# Fitting a nanobody to a Roadblock/LAMTOR2 domain

A protein surface that mixes oily side chains with charged groups and exposed backbone poses a chemical problem: a binder must cover the oily parts without stranding polar atoms away from water. The target here, a Roadblock/LAMTOR2 domain-containing protein from Zoogloeaceae, offers such a surface across helices, strands and loops. All structures and outcomes below come from computer prediction, and none has been measured in an assay.

Target sequence: MSAQHALQQVLHTPNVLGYVLCGADGQVVARDGRETDALTGVLVHFTRVAGQFGQRFGLDSFHEAQIHGKPLTVLCLPWQGGALGVVLDSRARLAEVALTVRRAMDGE

Starting nanobody (VHH): QVQLQESGGGLVQPGGSLRLSCAASGRTFNLFGMGWFRQAPGKGREFVASINYNGGTADYTDSVKGRFTISRDNAKNTMYLQMNNLKPEDTATYYCARLRFTKYGYGPESYSHWGQGTQVTVSS

Folding the sequences together gives this model.
């Protein structure tokens, strides 16, 4: 099974529109779906800031971040120093989506 | 669904070397961080080393820095632990583990899948 296959399960989750998987250096490792163009730029910037914040406070990685907008929500989950960004329509239940993503990727 | 299998353990004299391998099943190996833990009798599992998804970053517990090297070969779905200058205190069962997708850290709770373990015994 490829990584794209596991991320396809994320994409098939209700109210998920698209995703971007971004490494610590800002490289896009994978992306699919809709509404992802702006997410790529934001996710790269977010991962840099989160890394700087963690260094200055001696924290581990962030656990979860949410960015709420008018038609869309972005859910950010940490990934190996970078992040997975998931674009959701406003009807999504974020805790359920985050759980679904973790289960799909971890193979539960 | 993911299976992890360690190999390469054994009996070695102090100062000796061993190389452990961890073979992983599946096609998603290159998306996950990996780690090595060890457990001596009567103790909990101790973090030894970790490596990120592409091998670009590695972390080690202080007692093994300079002696152990973690590495990975994503084309072979395999992680390694090169253990040099082994000491009796390194005697333990060594486990490989796969990080949860959204985790990064040193505690065993951050890992979703574990191998069966391989015994390393350092004795004269």
């Amino acid at each position: 099974m490829s990584a794209q296959h596991a991320l396809q399960q994320v994409l098939h989750t209700p109210n998920v529109l698209g995703y971007v998987l971004c490494g610590a250096d800002g490289q896009v490792v994978a992306r699919d779906g809709r509404e992802t163009d702006a997410l790529t730029g934001v996710l790269v910037h977010f991962t840099r800031v989160a890394g700087q914040f963690g260094q200055r406070f001696g924290l581990d990685s962030f656990h979860e971040a949410q960015i709420h907008g008018k038609p869309l929500t972005v859910l950010c989950l940490p990934w190996q120093g970078g992040a997975l960004g998931v674009v959701l329509d406003s009807r999504a239940r974020l805790a359920e989506v985050a759980l679904t993503v973790r289960r799909a990727m971890d193979g539960e | 669904q993911v299976q992890l299998q360690e190999s390469g353990g054994g009996l070695v004299q102090p100062g000796g070397s061993l190389r452990l391998s961890c073979a992983a099943s599946g096609r998603t190996f290159n998306l996950f961080g990996m780690g090595w833990f060890r457990q001596a009798p009567g103790k909990g599992r101790e973090f030894v080393a970790s490596i990120n998804y592409n091998g670009g970053t590695a972390d080690y517990t202080d007692s093994v820095k300079g002696r152990f090297t973690i590495s990975r070969d994503n084309a072979k779905n395999t992680m390694y632990l090169q253990m040099n200058n082994l000491k009796p205190e390194d005697t333990a069962t060594y486990y490989c583990a796969r990080l949860r997708f959204t985790k990064y850290g040193y505690g065993p709770e951050s890992y979703s899948h574990w191998g069966q373990g391989t015994q390393v015994t350092v004795s004269s």

Residues are numbered sequentially along each chain, without an antibody numbering scheme. CDR1, CDR2 and CDR3 are the nanobody's binding loops. Each mutant is made from, and compared with, the template: the best design up to that point.

## 1. T102S+S110D

What happens when CDR3 loses a methyl group and gains an acid?

Prediction: The modelled interaction gets much weaker, and the template stays. Binder T102 rests against target L77 and P78 and hydrogen-bonds to target R102, while binder S110 has no lasting contact. The mutant cannot be placed reliably. Serine keeps the hydroxyl, so the missing methyl may matter, but the new charge could also be responsible.

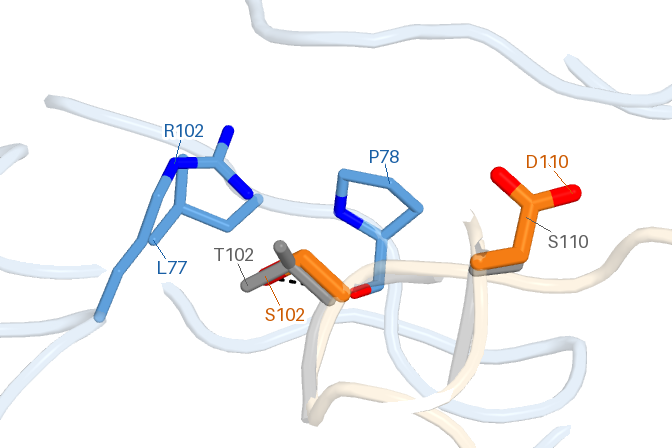
T102S+S110D near target L77, P78 and R102, with old side chains gray, new ones orange and target residues blue. Throughout, dashed lines are the polar contacts of just the one model drawn; the description keeps to bonds found in a majority of the models.

## 2. G33L+Y53S

How does the design respond to more bulk in CDR1 and less in CDR2?

Prediction: Predicted affinity decreases sharply, so neither change is kept. Binder G33 and Y53 both form backbone hydrogen bonds to target Q80, and the tyrosine ring lies against target W79 and Q80. No dependable binding position emerges for the mutant. Leucine may crowd this close approach, serine removes the ring, and either could explain the loss.

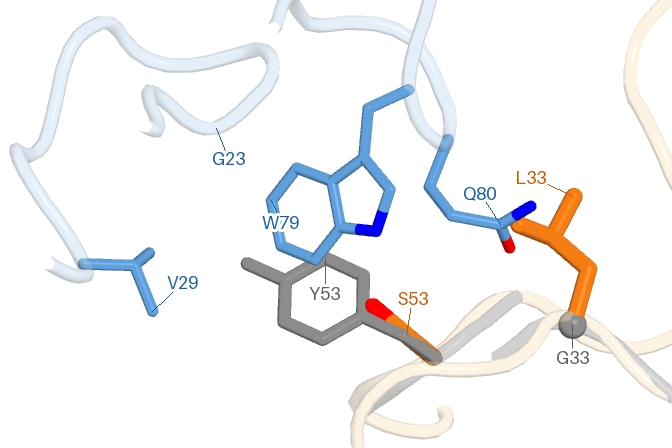
G33L+Y53S laid onto the template's pose, near target V29, W79 and Q80.

## 3. L31D+L99Y

What comes of trading a CDR1 leucine for aspartate and a CDR3 leucine for tyrosine?

Prediction: The pair is computed to be highly unfavorable and is dropped. Binder L31 touches target A3 and makes a backbone hydrogen bond to target W79, whereas binder L99 only grazes target Q80. The mutant's placement is uncertain. A charge in that nonpolar setting is plausibly costly, though the larger tyrosine may contribute.

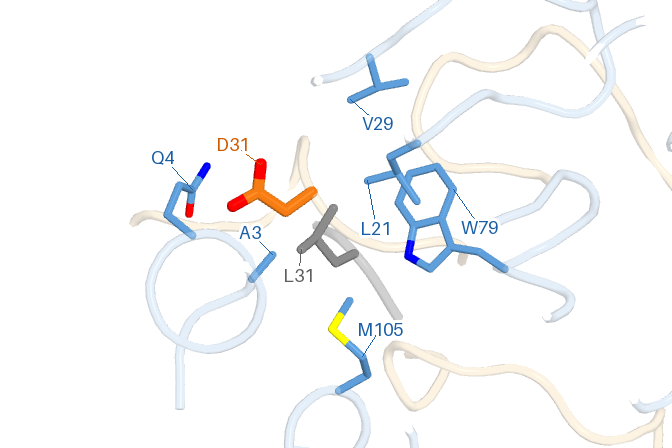
L31D near target A3, L21, V29 and W79.

## 4. F101I

What if a branched aliphatic side chain replaces a ring in CDR3?

Prediction: The modelled interface deteriorates severely, and phenylalanine stays. Binder F101 nestles among target W79, L84 and M105, with a backbone hydrogen bond to target D106. With isoleucine, the model finds no convincing arrangement. Both residues are hydrophobic, which suggests that the ring's size and flat shape matter too.

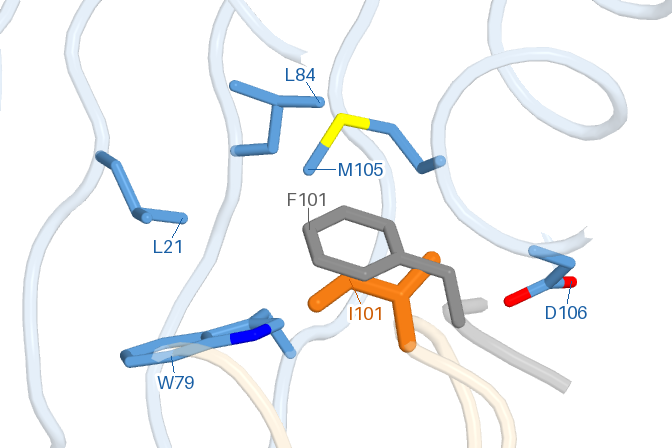
F101I near target W79, L84, M105 and D106.

## 5. Y53W

How does a larger aromatic side chain fare in CDR2?

Prediction: The change is predicted to strengthen binding, and this mutant becomes the template. Binder W53 keeps the tyrosine's contacts with target W79 and Q80, including the backbone hydrogen bond, and also reaches target V29. The broader indole probably covers more nonpolar surface. Elsewhere, binder R98 gains a hydrogen bond to the backbone of target D106.

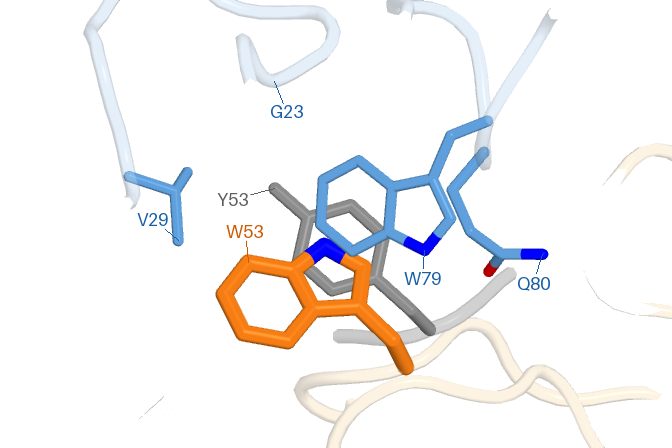
Y53W near target V29, W79 and Q80.

## 6. R27I+F32H

What follows when one CDR1 position turns nonpolar and another turns polar?

Prediction: Predicted affinity increases, and both changes enter the template. Binder F32 only brushes target Q80, M105 and D106, whereas H32 hydrogen-bonds to the backbone of M105 and sits against D106. Binder I27 gives up arginine's hydrogen bond to target H5 and most of its contact with target M1. Nearby, binder T28 now meets target A3, and binder L31 settles against target L21 and W79.

Histidine offers a polar ring where the target exposes backbone, making it the likelier contributor, but neither change is tested alone.

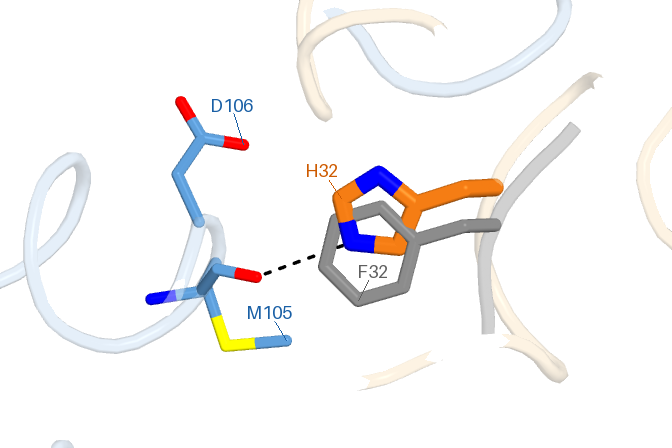
F32H near target M105 and D106.

## 7. R100W+F101V

What is the effect of tryptophan and valine side by side in CDR3?

Prediction: Together they are predicted to weaken binding greatly, and the template is retained. Binder R100 forms a salt bridge with target E108, which tryptophan cannot replace. Valine is presumably too small to fill the space that binder F101 occupies among target W79, L84 and M105. The mutant has no trustworthy pose, and the two effects cannot be separated.

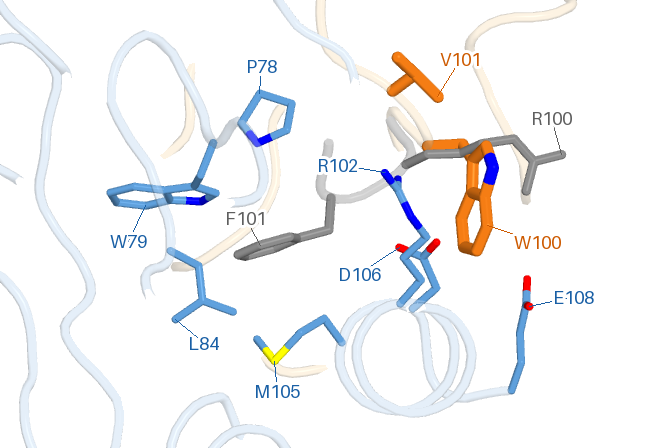
R100W+F101V laid onto the template's pose, near target W79, L84, M105 and E108.

## 8. M34L+Y104T

What do a leucine in CDR1 and a threonine in CDR3 do?

Prediction: The modelled interaction is about as strong as before, so the template stands. Neither methionine nor leucine at binder position 34 engages the target consistently. Binder Y104 skims target D60 and Q80, and T104 skims only Q80. Both positions appear peripheral.

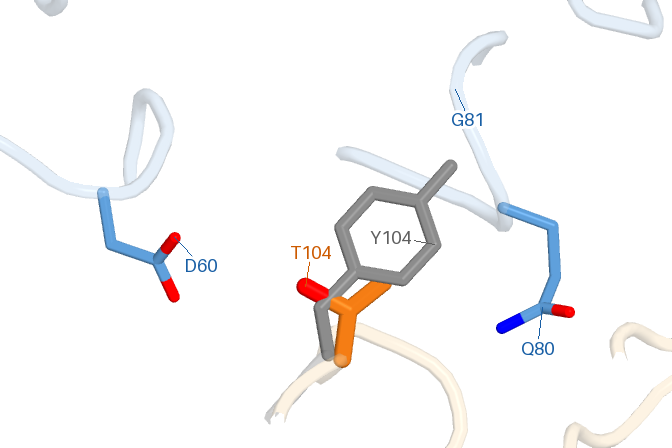
Y104T near target D60, Q80 and G81.

## 9. G33T+R98I

How do β-branched residues behave in place of a CDR1 glycine and a CDR3 arginine?

Prediction: A steep fall in predicted affinity rules this mutant out. In the template, binder R98 lies against target D106, forming a salt bridge to its side chain and a hydrogen bond to its backbone. Isoleucine can supply neither bond. Threonine adds bulk where binder G33 now just grazes target Q80. Either change might explain why no reliable complex is found.

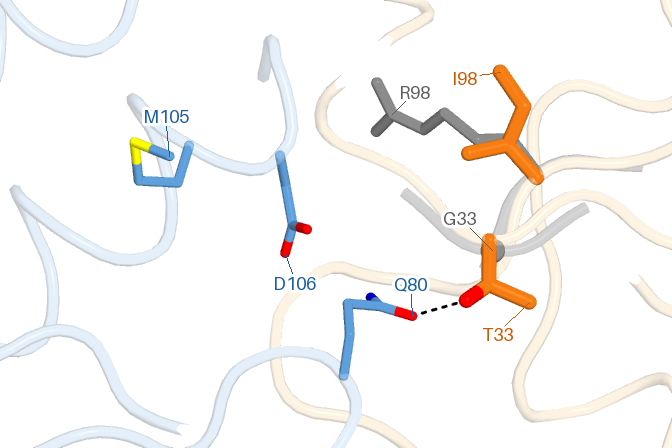
G33T+R98I near target Q80, M105 and D106.

## 10. H32L+R98A

What if a CDR1 histidine and a CDR3 arginine both become nonpolar?

Prediction: The modelled interface deteriorates markedly, and both changes are discarded. Binder L32 loses histidine's hydrogen bond to target M105 and only brushes Q80 and M105. Binder A98 loses arginine's whole hold on target D106. New contacts do appear: binder T28 meets target M1 and hydrogen-bonds to the M105 backbone, and binder R100 leans on D106. They seem a poor substitute for the lost polar pairings.

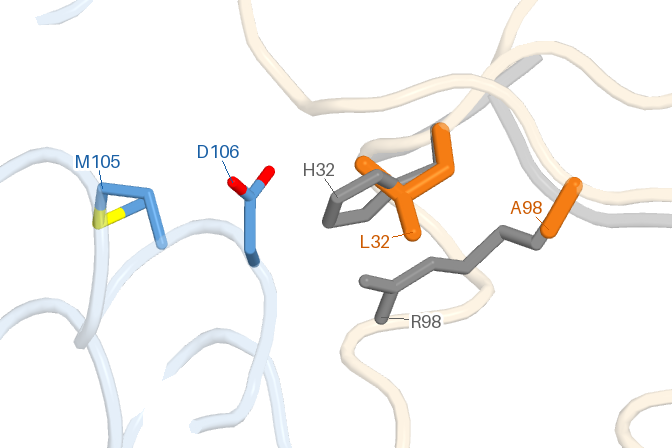
H32L+R98A near target M105 and D106.

## 11. G33N+W53F

Where does an amide in CDR1, paired with a smaller ring in CDR2, lead?

Prediction: The modelled interaction gets far weaker, leaving the template in place. The mutant cannot be positioned with confidence. Phenylalanine offers less surface than binder W53 for covering target V29, W79 and Q80, while asparagine introduces a side chain beside Q80. Because binder G33 changes too, this says little about phenylalanine itself.

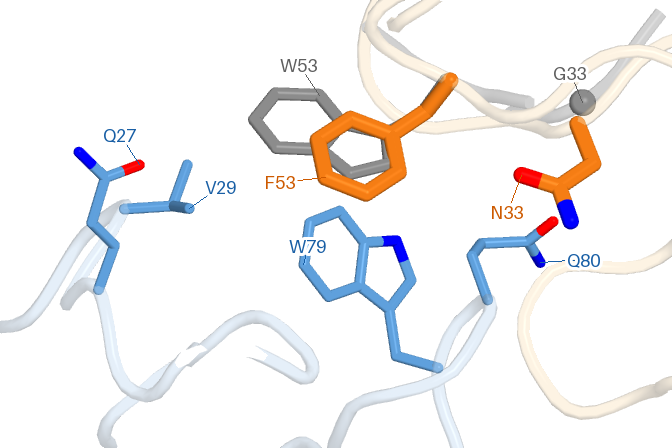
G33N+W53F near target Q27, V29, W79 and Q80.

## 12. F101Y

What difference does one hydroxyl group on a CDR3 ring make?

Prediction: Tyrosine is computed to be strongly unfavorable and is not adopted. Binder F101 sits among target W79, L84 and M105, and the mutant has no well-defined placement. The hydroxyl may lack room or a polar partner there. Taken with the isoleucine and valine mutants, this suggests a pocket selective for both shape and nonpolar character.

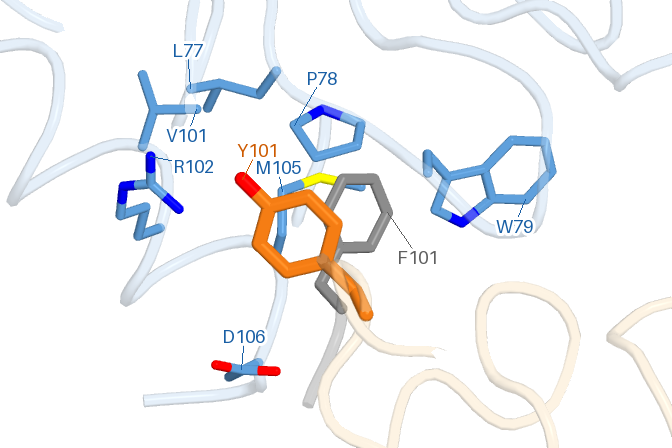
F101Y near target P78, W79, M105 and D106.

## 13. R100D

How does reversing a charge in CDR3 play out?

Prediction: The reversal is predicted to weaken binding drastically, so arginine remains. Aspartate cannot reproduce the salt bridge from binder R100 to target E108, and no credible binding position is found. It would also bring negative charge toward target D106 and E108, so repulsion may compound the loss.

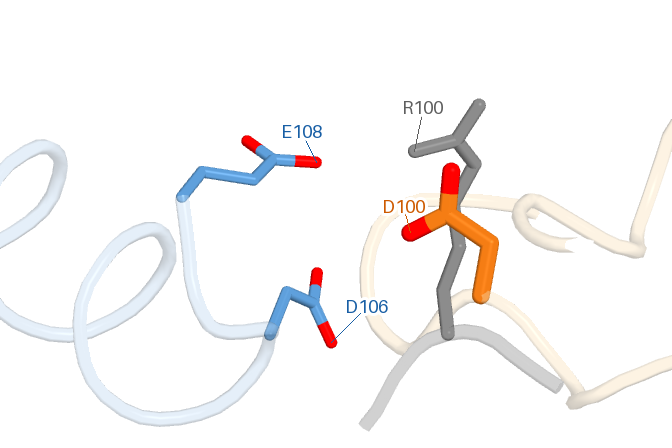
R100D laid onto the template's pose, near target D106 and E108.

## 14. G33F

What happens when the CDR1 glycine alone becomes aromatic?

Prediction: Predicted affinity decreases by a wide margin, and glycine is kept. Binder G33 has only slight contact with target Q80, yet with phenylalanine the complex is no longer reliably modelled. The position may offer little room, or the loop may need glycine's backbone freedom. Sparse contact does not mean that a position is free to change.

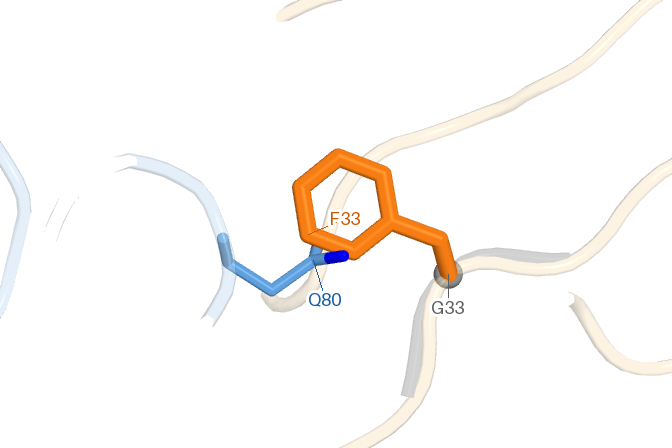
G33F laid onto the template's pose, near target Q80.

## 15. G33P+Y104N

What results from proline in CDR1 together with asparagine in CDR3?

Prediction: The combination is computed to be unfavorable, though less so than the earlier mutants at position 33, and the template holds. Where the old residues make only glancing contact, binder P33 presses against target Q80 and binder N104 hydrogen-bonds to it. Binder R100 also gains contact with target D106, and binder F101 with target L21. These added contacts do not explain the decline; proline may strain the loop.

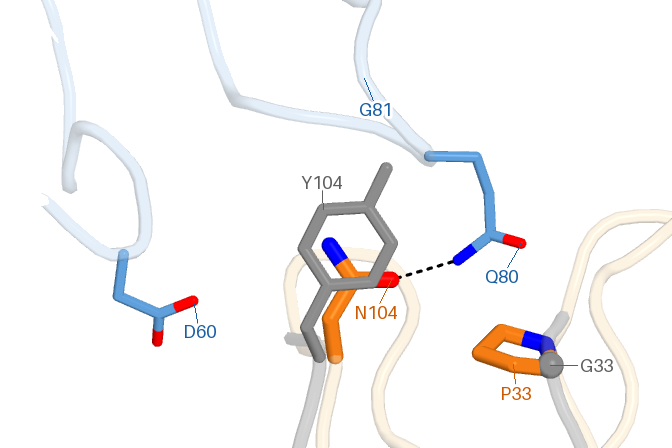
G33P+Y104N near target D60, Q80 and G81.

## 16. Y104F

What if a CDR3 tyrosine sheds its hydroxyl?

Prediction: Predicted affinity is essentially unchanged, and the template carries on. Binder Y104 only skims target D60 and Q80, and F104 has no persistent contact. The hydroxyl apparently contributes little.

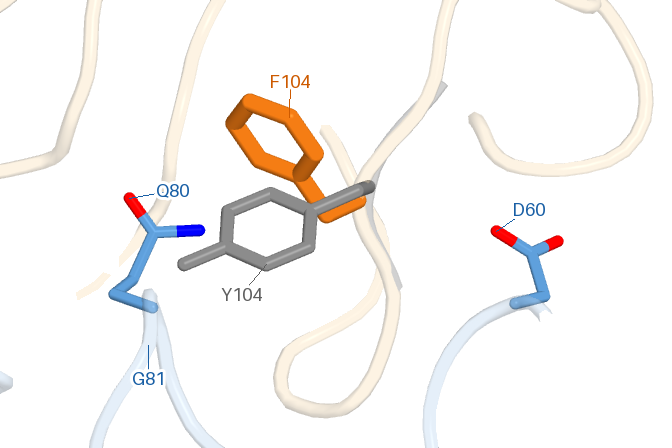
Y104F near target D60, Q80 and G81.

## 17. T28V+Y104T

How does the design fare with valine in CDR1 and threonine in CDR3?

Prediction: The modelled interface improves, and both changes are carried forward. Binder V28 keeps threonine's contact with target A3 and adds target M1. Binder T104, like the tyrosine, only grazes target D60 and Q80. Valine swaps a hydroxyl for a methyl, which should suit its nonpolar neighbors. Since Y104T made little difference alongside M34L, T28V is the likelier cause, although it is never tested alone.

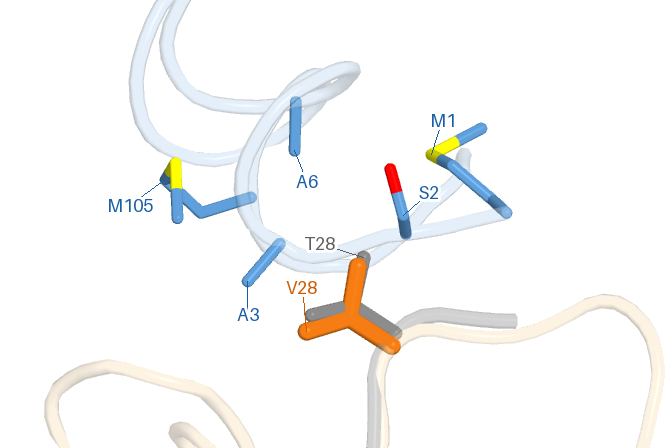
T28V near target M1, A3, A6 and M105.

## What does this target want from a binder?

The best design overall is mutant 17, which carries R27I+T28V+F32H+Y53W+Y104T. It is computed to be far more favorable than the starting nanobody, and its interface is modelled with confidence.

Final sequence: QVQLQESGGGLVQPGGSLRLSCAASGIVFNLHGMGWFRQAPGKGREFVASINWNGGTADYTDSVKGRFTISRDNAKNTMYLQMNNLKPEDTATYYCARLRFTKTGYGPESYSHWGQGTQVTVSS

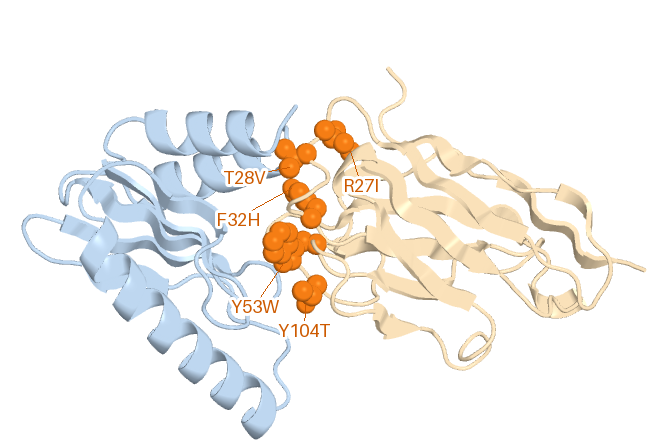
The whole final complex, with the target pale blue, the binder pale orange and side chains that differ from the start as orange spheres.

The predictions favor fitted nonpolar side chains around target W79. Binder position 101 needs phenylalanine, among the residues tried, to meet target W79, L84 and M105. Tryptophan at 53 extends the coverage to target V29. Binder L31 covers target A3, L21 and W79, and V28 appears to suit target M1 and A3.

At the target's polar edge, they favor hydrogen-bonding and positive side chains: binder H32 for the M105 backbone, R98 for D106 and R100 for E108. Binder T102 touches target P78 and hydrogen-bonds to target R102, while the backbones of binder W53 and K103 bond to target Q80. The support for positions 28, 31, 32, 98 and 102 comes only from paired changes.

The predictions argue against aliphatic or hydroxyl-bearing replacements for binder F101, an acid at 100, and removing the polar groups at 32 and 98 together. Glycine is the safest choice at 33, since every mutant that replaces it fares worse. Position 104 appears tolerant, accepting threonine or phenylalanine in place of tyrosine.